# Antibody design against the bacterial toxin MazF

The target was the bacterial transcriptional modulator of MazE/toxin MazF: MKRGDVVLAFYPFSSGIGGSRRPALVVQSDFYNDKLANVVIAQITTTAKNAHDRANIPISIGTPLGRQSGLLHDSVVSCINLATIHGGRIDRIIGCLSPDLMKSVDAGLRIALSL

The starting antibody Fv, with heavy (HC) and light (LC) chains each numbered sequentially: VH: QVQLQESGPGLVKPSETLSLTCTVSGGSISNYKDYWGWIRQPPGKGLEWIGSIHSNLPPFYNPSLKSRVTISVDTSKNQFSLKMNSMTAADTAVYYCARSTQRRLPASGRRLVRVFDYWGQGTLVTVSS VL: QSALTQPPSVSGAPGQRVAISCTGSSAVINGVDPVHWYQQLPRTAPKLLIYGNSDRPSGVPDRFSGSQSGTSASLVITGLQPEDEADYFCQSSYIYSTYKVFGTGTKVTVL

A model of the two together, with the target as the first chain:
């Protein structure tokens, strides 16, 4: 898997036996993707808590670039909601974000982490 | 080259617990990409997924069976196991173990899907007095 | 019963074309969760036949093809051969779930 991949993953925030798959964005550098069993992801949701937050990056599936993500619905990358998950929690890669969308994600991550 | 072999009793009495083991050879059960699954098939009927497990994570189960199923891994023996409580005649079936692995879709280059690519030969379990 | 419905049987003469449908809701057949197909020859374990809606593993003849549109998937066998007599199962997952679902199964008979 590579940075910018959109995955379906078994989130660590699910409690109990049995789980759900949810979309997530791989934001870990490819240097570490090649070396580590764990991966850093950003949460993808269909609802943004604050639409004006620059750390929330919209993905519109009404465009060819947004459809490249493999998402079924208009969605938001939440750059403040980061998690480190075991790579075994990644079930599938359903698509990827365009370089332009990833530049927006990079900007959102810098805002979220004060970099 | 991965091979799977089911082992366990072929006959179980009603209300007792089924215990099956799948031995994996030609590959490691600890491979981080792979899940290990149990699927059953009543005679003359279709396939029913029971559950799957990753060596480092909790199992997940078919909701209709969840209350009576436990799947576990023994990495030292390169095996995974199925226990199913409260067996009835309706549980008579061939039980398969299978590997669930990622495959790349050629056209996309980046998309990965998950399939059951290697199956054991199956073991018939009959529930009878 | 199953969330993925297939016809119980289809038949054809050698050389003919047969098609097997697999129908569900958008929760199990959609653009994100692809449909896979398994062939089960008599008294054997299932074997992966088609994955990702339409891709063939190495060793599967090109007379087997798959497609998905809307909430339906299809397996097509052209140039039907006697050795194609088997049960065929589609398989998918619920979109946001760990639950794996097999179709009801279709017996293909070669006349």
């Amino acid at each position: 898997m590579k940075r910018g991949d959109v995955v379906l993953a078994f989130y660590p925030f699910s409690s109990g036996i049995g789980g759900s798959r949810r979309p997530a964005l791989v934001v870990q550098s490819d240097f570490y993707n090649d070396k580590l069993a764990n991966v850093v992801i950003a949460q993808i949701t269909t609802t943004a808590k604050n639409a004006h937050d620059r750390a929330n990056i919209p993905i519109s599936i009404g465009t060819p670039l947004g459809r490249q993500s493999g998402l079924l619905h208009d969605s938001v990358v939440s750059c403040i909601n980061l998690a480190t998950i075991h790579g075994g929690r990644i079930d599938r890669i359903i698509g990827c974000l365009s370089p332009d969308l990833m530049k927006s994600v990079d900007a959102g991550l810098r805002i979220a982490l004060s970099l | 080259q991965v091979q799977l072999q089911e082992s366990g009793p072929g006959l179980v009495k009603p209300s007792e617990t089924l215990s099956l083991t799948c031995t994996v050879s030609g590959g490691s059960i600890s491979n981080y990409k792979d899940y290990w699954g149990w699927i059953r098939q009543p005679p003359g009927k279709g396939l029913e997924w029971i559950g799957s497990i990753h060596s480092n994570l909790p199992p997940f189960y078919n909701p209709s069976l969840k209350s009576r199923v436990t799947i576990s891994v023994d990495t030292s023996k390169n095996q995974f196991s199925l226990k199913m409580n409260s067996m009835t005649a309706a549980d008579t079936a061939v039980y398969y173990c299978a590997r669930s692995t990622q495959r790349r879709l050629p056209a996309s280059g980046r998309r990965l899907v998950r399939v059951f690519d290697y199956w054991g030969q199956g073991t018939l379990v009959t529930v009878s007095s | 019963q199953s969330a993925l419905t297939q016809p119980p049987s289809v038949s054809g003469a050698p050389g003919q074309r047969v098609a097997i449908s697999c129908t569900g809701s958008s929760a199990v057949i959609n653009g994100v969760d692809p449909v896979h197909w398994y062939q089960q020859l008599p008294r054997t374990a299932p074997k992966l036949l088609i994955y990702g809606n339409s891709d063939r593993p190495s060793g599967v003849p090109d007379r087997f093809s798959g497609s998905q549109s809307g909430t339906s998937a299809s397996l097509v066998i052209t140039g039907l051969q006697p050795e194609d007599e088997a049960d065929y199962f589609c398989q998918s997952s619920y979109i946001y779930s760990t639950y794996k679902v097999f179709g009801t199964g279709t017996k293909v008979t070669v006349l």

All structures were modelled, so every effect on binding is a prediction, not a measurement.

## 1. LC Y96D

LC Y96 lay against target P23 and shared a backbone hydrogen bond with target R21. With aspartate there, the mutant ranked far lower than the start and was dropped. No reliable pose emerged; a small, charged side chain probably suited the nonpolar proline poorly.

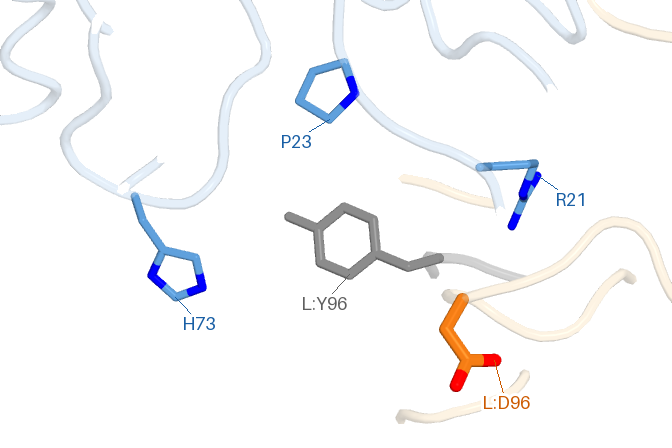
LC Y96D, with the old side chain gray, the new one orange, and target R21, P23 and H73 blue. Dashes in these pictures mark polar contacts in a single prediction; the text counts only contacts that most of the models share.

## 2. HC L112F, LC D33Y, LC Y96W

HC L112 touched target I93 and paired with its backbone, LC D33 formed salt bridges with target R21 and R92, and LC Y96 met target R21 and P23. The three replacements were predicted to weaken binding greatly and were discarded. The complex could not be modelled confidently, leaving added bulk and lost charge both plausible causes.

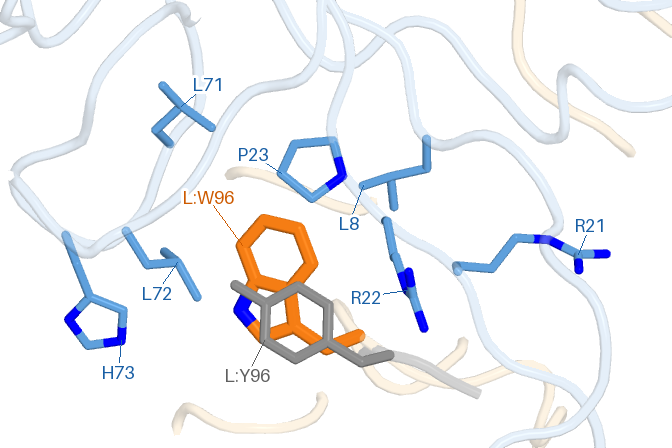
LC Y96W among target residues including R21, P23 and L72.

## 3. LC S93D

LC S93, in CDR-L3, only grazed target R21. The aspartate mutant ranked higher and became the working design. Its carboxylate formed salt bridges with target R21 and R92, an attraction that apparently outweighed repulsion from nearby target D91.

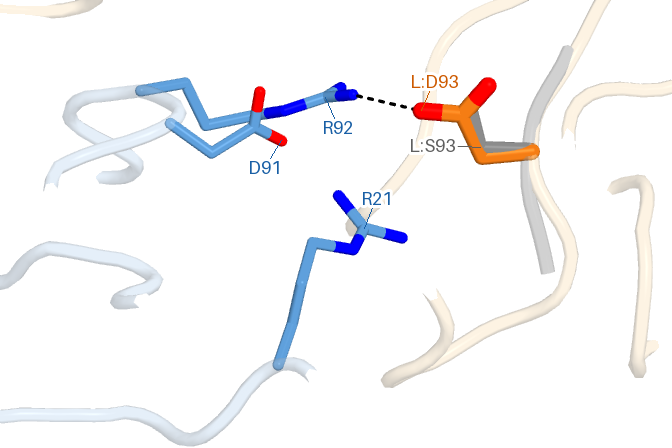
LC S93D beside target R21, D91 and R92.

## 4. HC Y32F, HC F60G, LC S97D

HC Y32 rested on target H86 and G87, HC F60 covered target F10, and the backbone of LC S97 hydrogen-bonded to target R21. This mutant was a far poorer predicted binder and was set aside. HC F32 and LC D97 preserved their contacts, but glycine lost target F10, and LC D33 lost its bridge to target R21. Uncovering the target's aromatic ring may have contributed, though no replacement was tested alone.

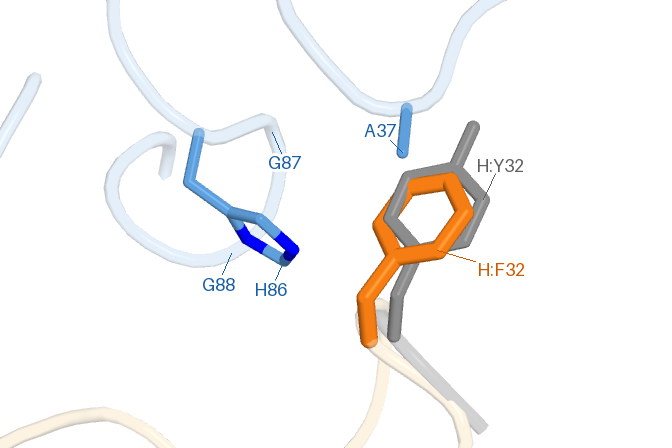
HC Y32F near target A37, H86, G87 and G88.

## 5. LC D93E, LC S97H

LC D93 bridged target R21 and R92, while LC S97 met target R21 through its backbone. The double mutant ranked far lower and was not kept. Both salt bridges and the backbone bond survived, so the contacts did not explain the drop.

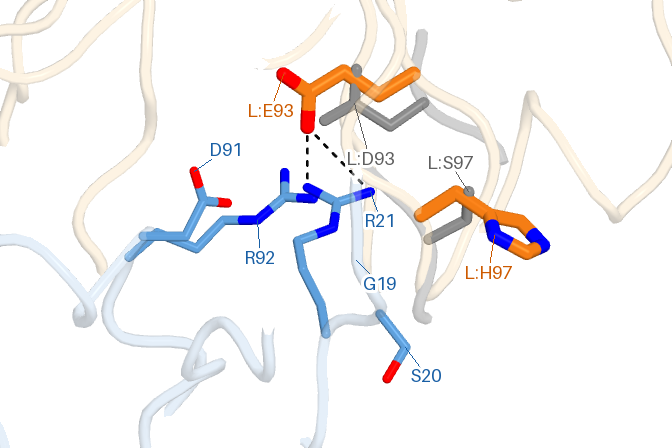
LC D93E and S97H with target G19, S20, R21, D91 and R92.

## 6. HC H54N, LC D33S, LC I95T

HC H54 touched target G88, LC D33 paired with target R21 and R92, and LC I95 leaned on target L72. Together, the replacements were predicted to strengthen binding, and all three entered the working design.

HC N54 and LC S33 made only faint contact, while LC T95 bonded to target R21 through its backbone. HC Y32 also reached target A37, and HC N56 reached target H86. With LC D93 already serving both arginines, a second acid may have been dispensable, but the gain could not be assigned to one replacement.

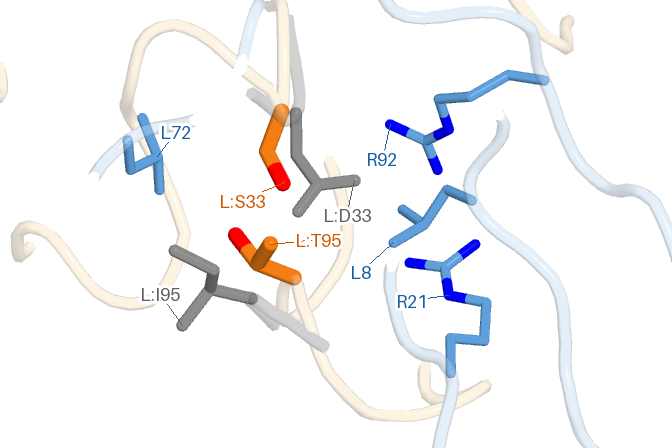
LC D33S and I95T with target L8, R21, L72 and R92.

## 7. LC Y94Q

LC Y94 hydrogen-bonded to target R21 through its backbone. Glutamine was predicted to be harmless but no improvement, so tyrosine stayed. LC positions 94 and 96 both lost their bonds to target R21, while LC V32 and T98 regained target L8 and F10, respectively. These shifts may have cancelled out.

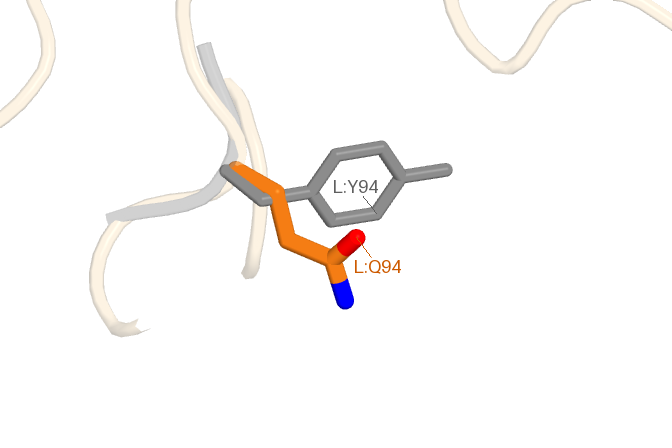
LC Y94Q, with no target residue close enough to be drawn.

## 8. HC F60L, LC N30Y

HC F60 sat against target F10, and LC N30 against target L72. The mutant was predicted to bind far worse and was dropped. Leucine still reached target F10, but tyrosine found no stable contact, and HC Q102 and R114 lost hydrogen bonds to the backbone of target D91. The bulky tyrosine may have fitted poorly, although its effect was not isolated.

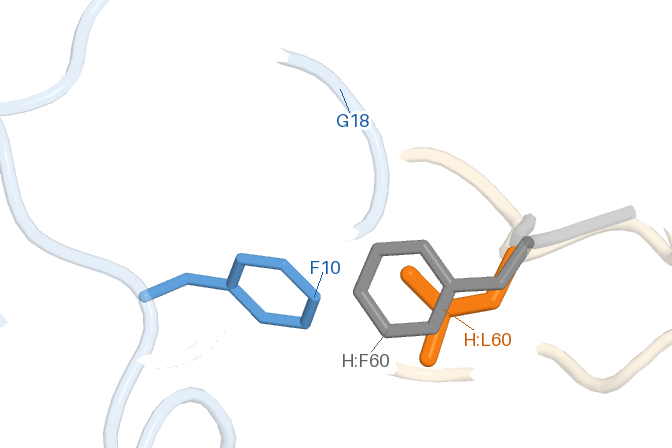
HC F60L beside target F10 and G18.

## 9. HC Y32R, HC P59M

HC Y32 contacted target A37, H86 and G87, whereas HC P59 just brushed target I17. The mutant ranked about level, leaving the working design unchanged. Arginine retained target A37 and H86, and methionine merely skimmed target G18. Arginine's long side chain perhaps supplied much of the packing that the ring had provided.

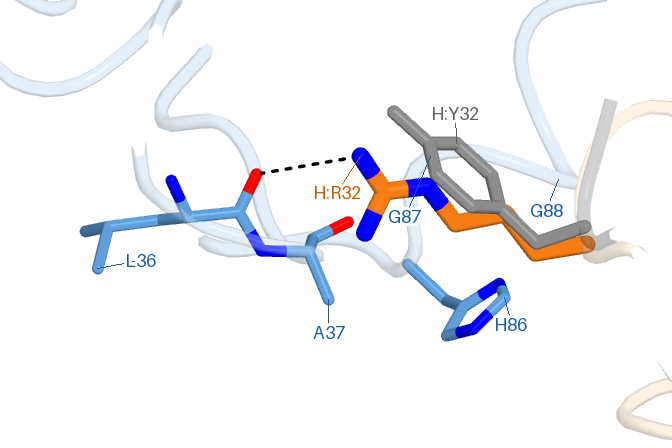
HC Y32R near target L36, A37, H86, G87 and G88.

## 10. HC R111L, LC P34I, LC Y96G

HC R111 lay on target I94, LC P34 grazed target R92, and LC Y96 paired with the backbone of target R21. The combination was predicted to be harmful and was not adopted. Leucine kept target I94 and isoleucine pressed against target R92, but glycine lost the backbone pairing. Its flexibility may have loosened CDR-L3, though the other replacements could have shared the cost.

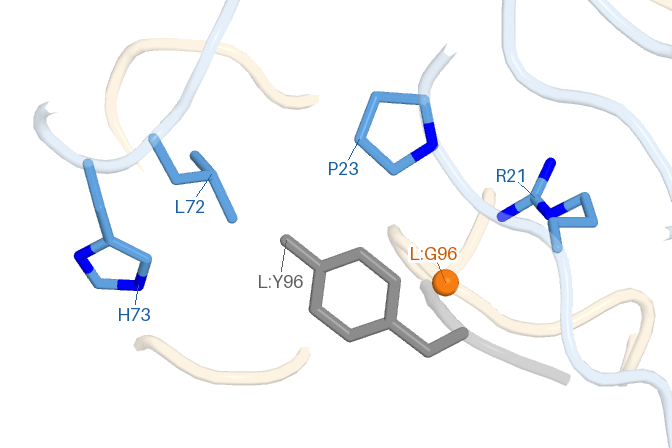
LC Y96G with target R21, P23, L72 and H73.

## 11. LC D93S

This replacement restored the original serine where LC D93 had bridged target R21 and R92. It ranked far lower, so aspartate remained. Serine scarcely reached either arginine. Together with mutant 3, this single reversal supported the inference that charge pairing here mattered greatly to predicted binding.

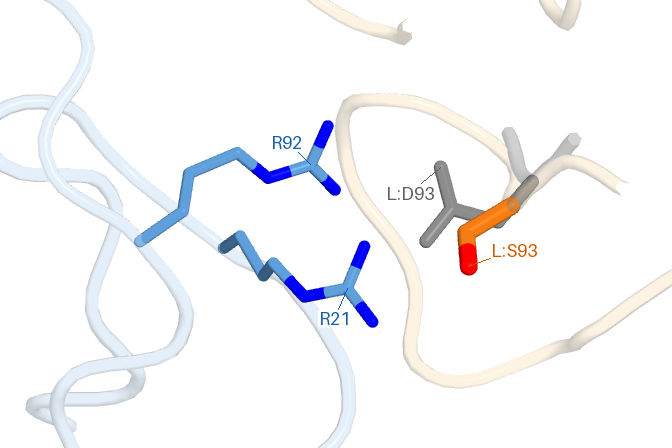
LC D93S beside target R21 and R92.

## 12. HC L112Y

HC L112, in CDR-H3, met target I93 through both packing and backbone pairing. The tyrosine mutant was predicted to bind about equally well and was not carried forward. It kept both contacts and added a backbone hydrogen bond to target R92, but HC Q102 lost its bonds to target I90 and D91, possibly offsetting the gain.

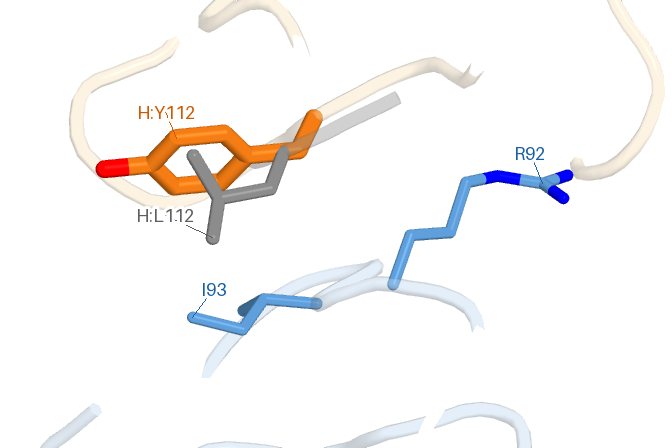
HC L112Y next to target R92 and I93.

## 13. HC Q102Y

HC Q102 hydrogen-bonded to the backbones of target I90 and D91. Tyrosine left the rank essentially unchanged, and glutamine was retained. The new side chain bonded only to target I90, while HC R114 gained packing against target D91. The second bond thus seemed dispensable or readily compensated.

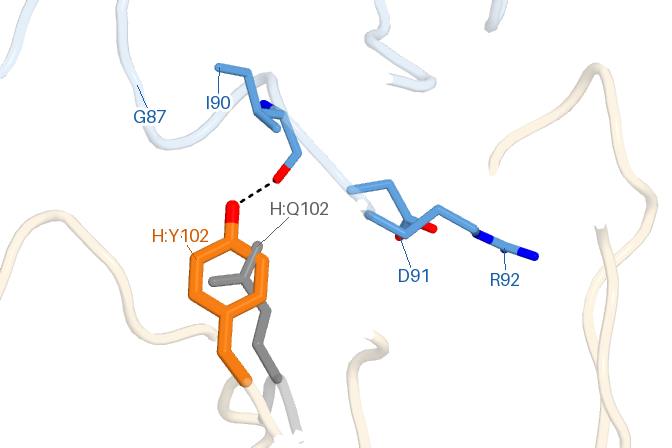
HC Q102Y with target G87, I90, D91 and R92.

## 14. HC F60L, HC L112T

HC F60 contacted target F10, and HC L112 lay along target I93, backbone to backbone. This mutant was a better predicted binder and became the working design. Leucine held target F10, which HC Y35 also regained. Threonine preserved the contacts with target I93 and added a hydrogen bond to its backbone.

A short side chain bearing a hydroxyl plausibly suited this exposed strand, although neither replacement was tested alone. The presence of HC F60L here also pointed to LC N30Y as the likelier liability in mutant 8.

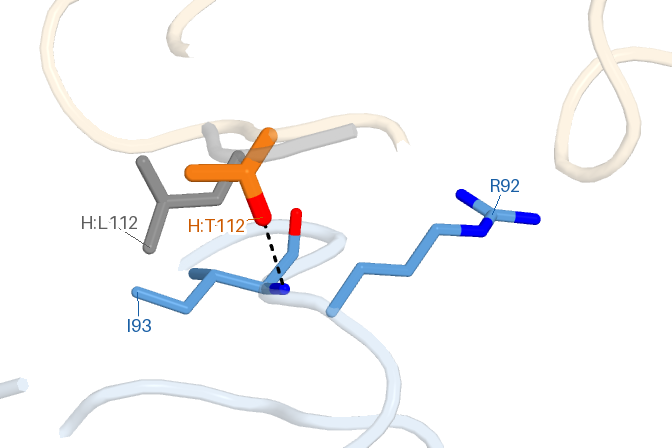
HC L112T next to target R92 and I93.

## 15. HC Y35F

HC Y35 touched target F10 and hydrogen-bonded to the backbone of target G88. Removing its hydroxyl was predicted to be harmless, without benefit, so tyrosine stayed. Phenylalanine lost the bond but kept the ring contact, suggesting that the hydroxyl contributed little overall.

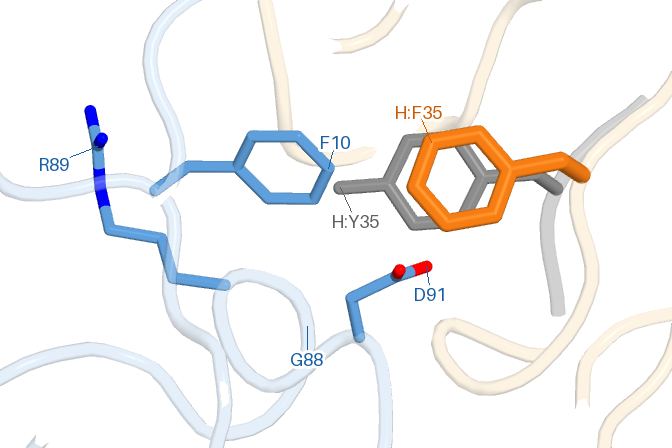
HC Y35F among target F10, G88, R89 and D91.

## 16. LC G31W, LC T98S

LC G31 lightly touched target L72, and LC T98 rested on target F10 and G19. The pair ranked about the same as the working design and was not kept. Tryptophan reached target G70 and bonded to the backbone of target I94. Serine retained only target F10, which HC Y35 lost, so gains and losses may have balanced.

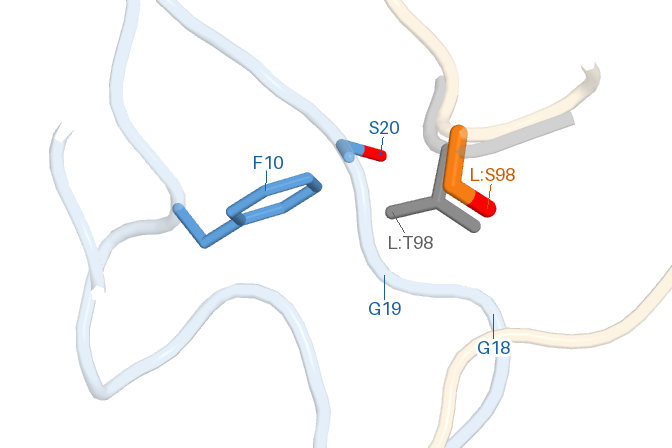
LC T98S near target F10, G18, G19 and S20.

## What MazF wants from a binder

The best design was mutant 14, which ranked far higher than the start. It carried HC H54N, F60L and L112T with LC D33S, S93D and I95T: VH: QVQLQESGPGLVKPSETLSLTCTVSGGSISNYKDYWGWIRQPPGKGLEWIGSINSNLPPLYNPSLKSRVTISVDTSKNQFSLKMNSMTAADTAVYYCARSTQRRLPASGRRTVRVFDYWGQGTLVTVSS VL: QSALTQPPSVSGAPGQRVAISCTGSSAVINGVSPVHWYQQLPRTAPKLLIYGNSDRPSGVPDRFSGSQSGTSASLVITGLQPEDEADYFCQSDYTYSTYKVFGTGTKVTVL

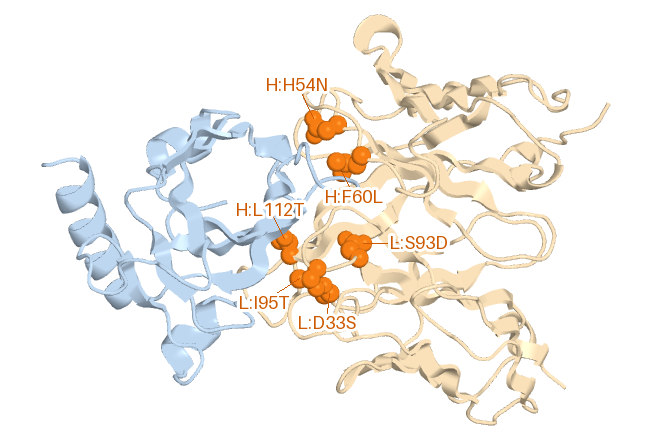
The final complex, with the target pale blue, the binder pale orange and side chains that differ from the start as orange spheres.

The predictions most clearly favored aspartate at LC 93, near target R21 and R92, although only the bridge to R21 persisted in the final model. LC 94 to 97 engaged that same arginine through their backbones, so loop shape probably mattered alongside charge.

Along target I90 to I94, the favored design used CDR-H3 to hydrogen-bond to the target's backbone, with a small polar threonine at HC 112. HC R110 and R114 supplied positive partners for target D5 and D91, though neither was varied. Target F10 was served by nonpolar surfaces: leucine at HC 60 and an aromatic ring at HC 35. HC 32, HC 102 and LC 94 tolerated quite different side chains.

The predictions argued directly against serine at LC 93 and aspartate at LC 96. More tentatively, because these came only in combinations, they disfavored glycine at HC 60 or LC 96, tyrosine at LC 30 or 33, tryptophan at LC 96, glutamate at LC 93, and aspartate or histidine at LC 97.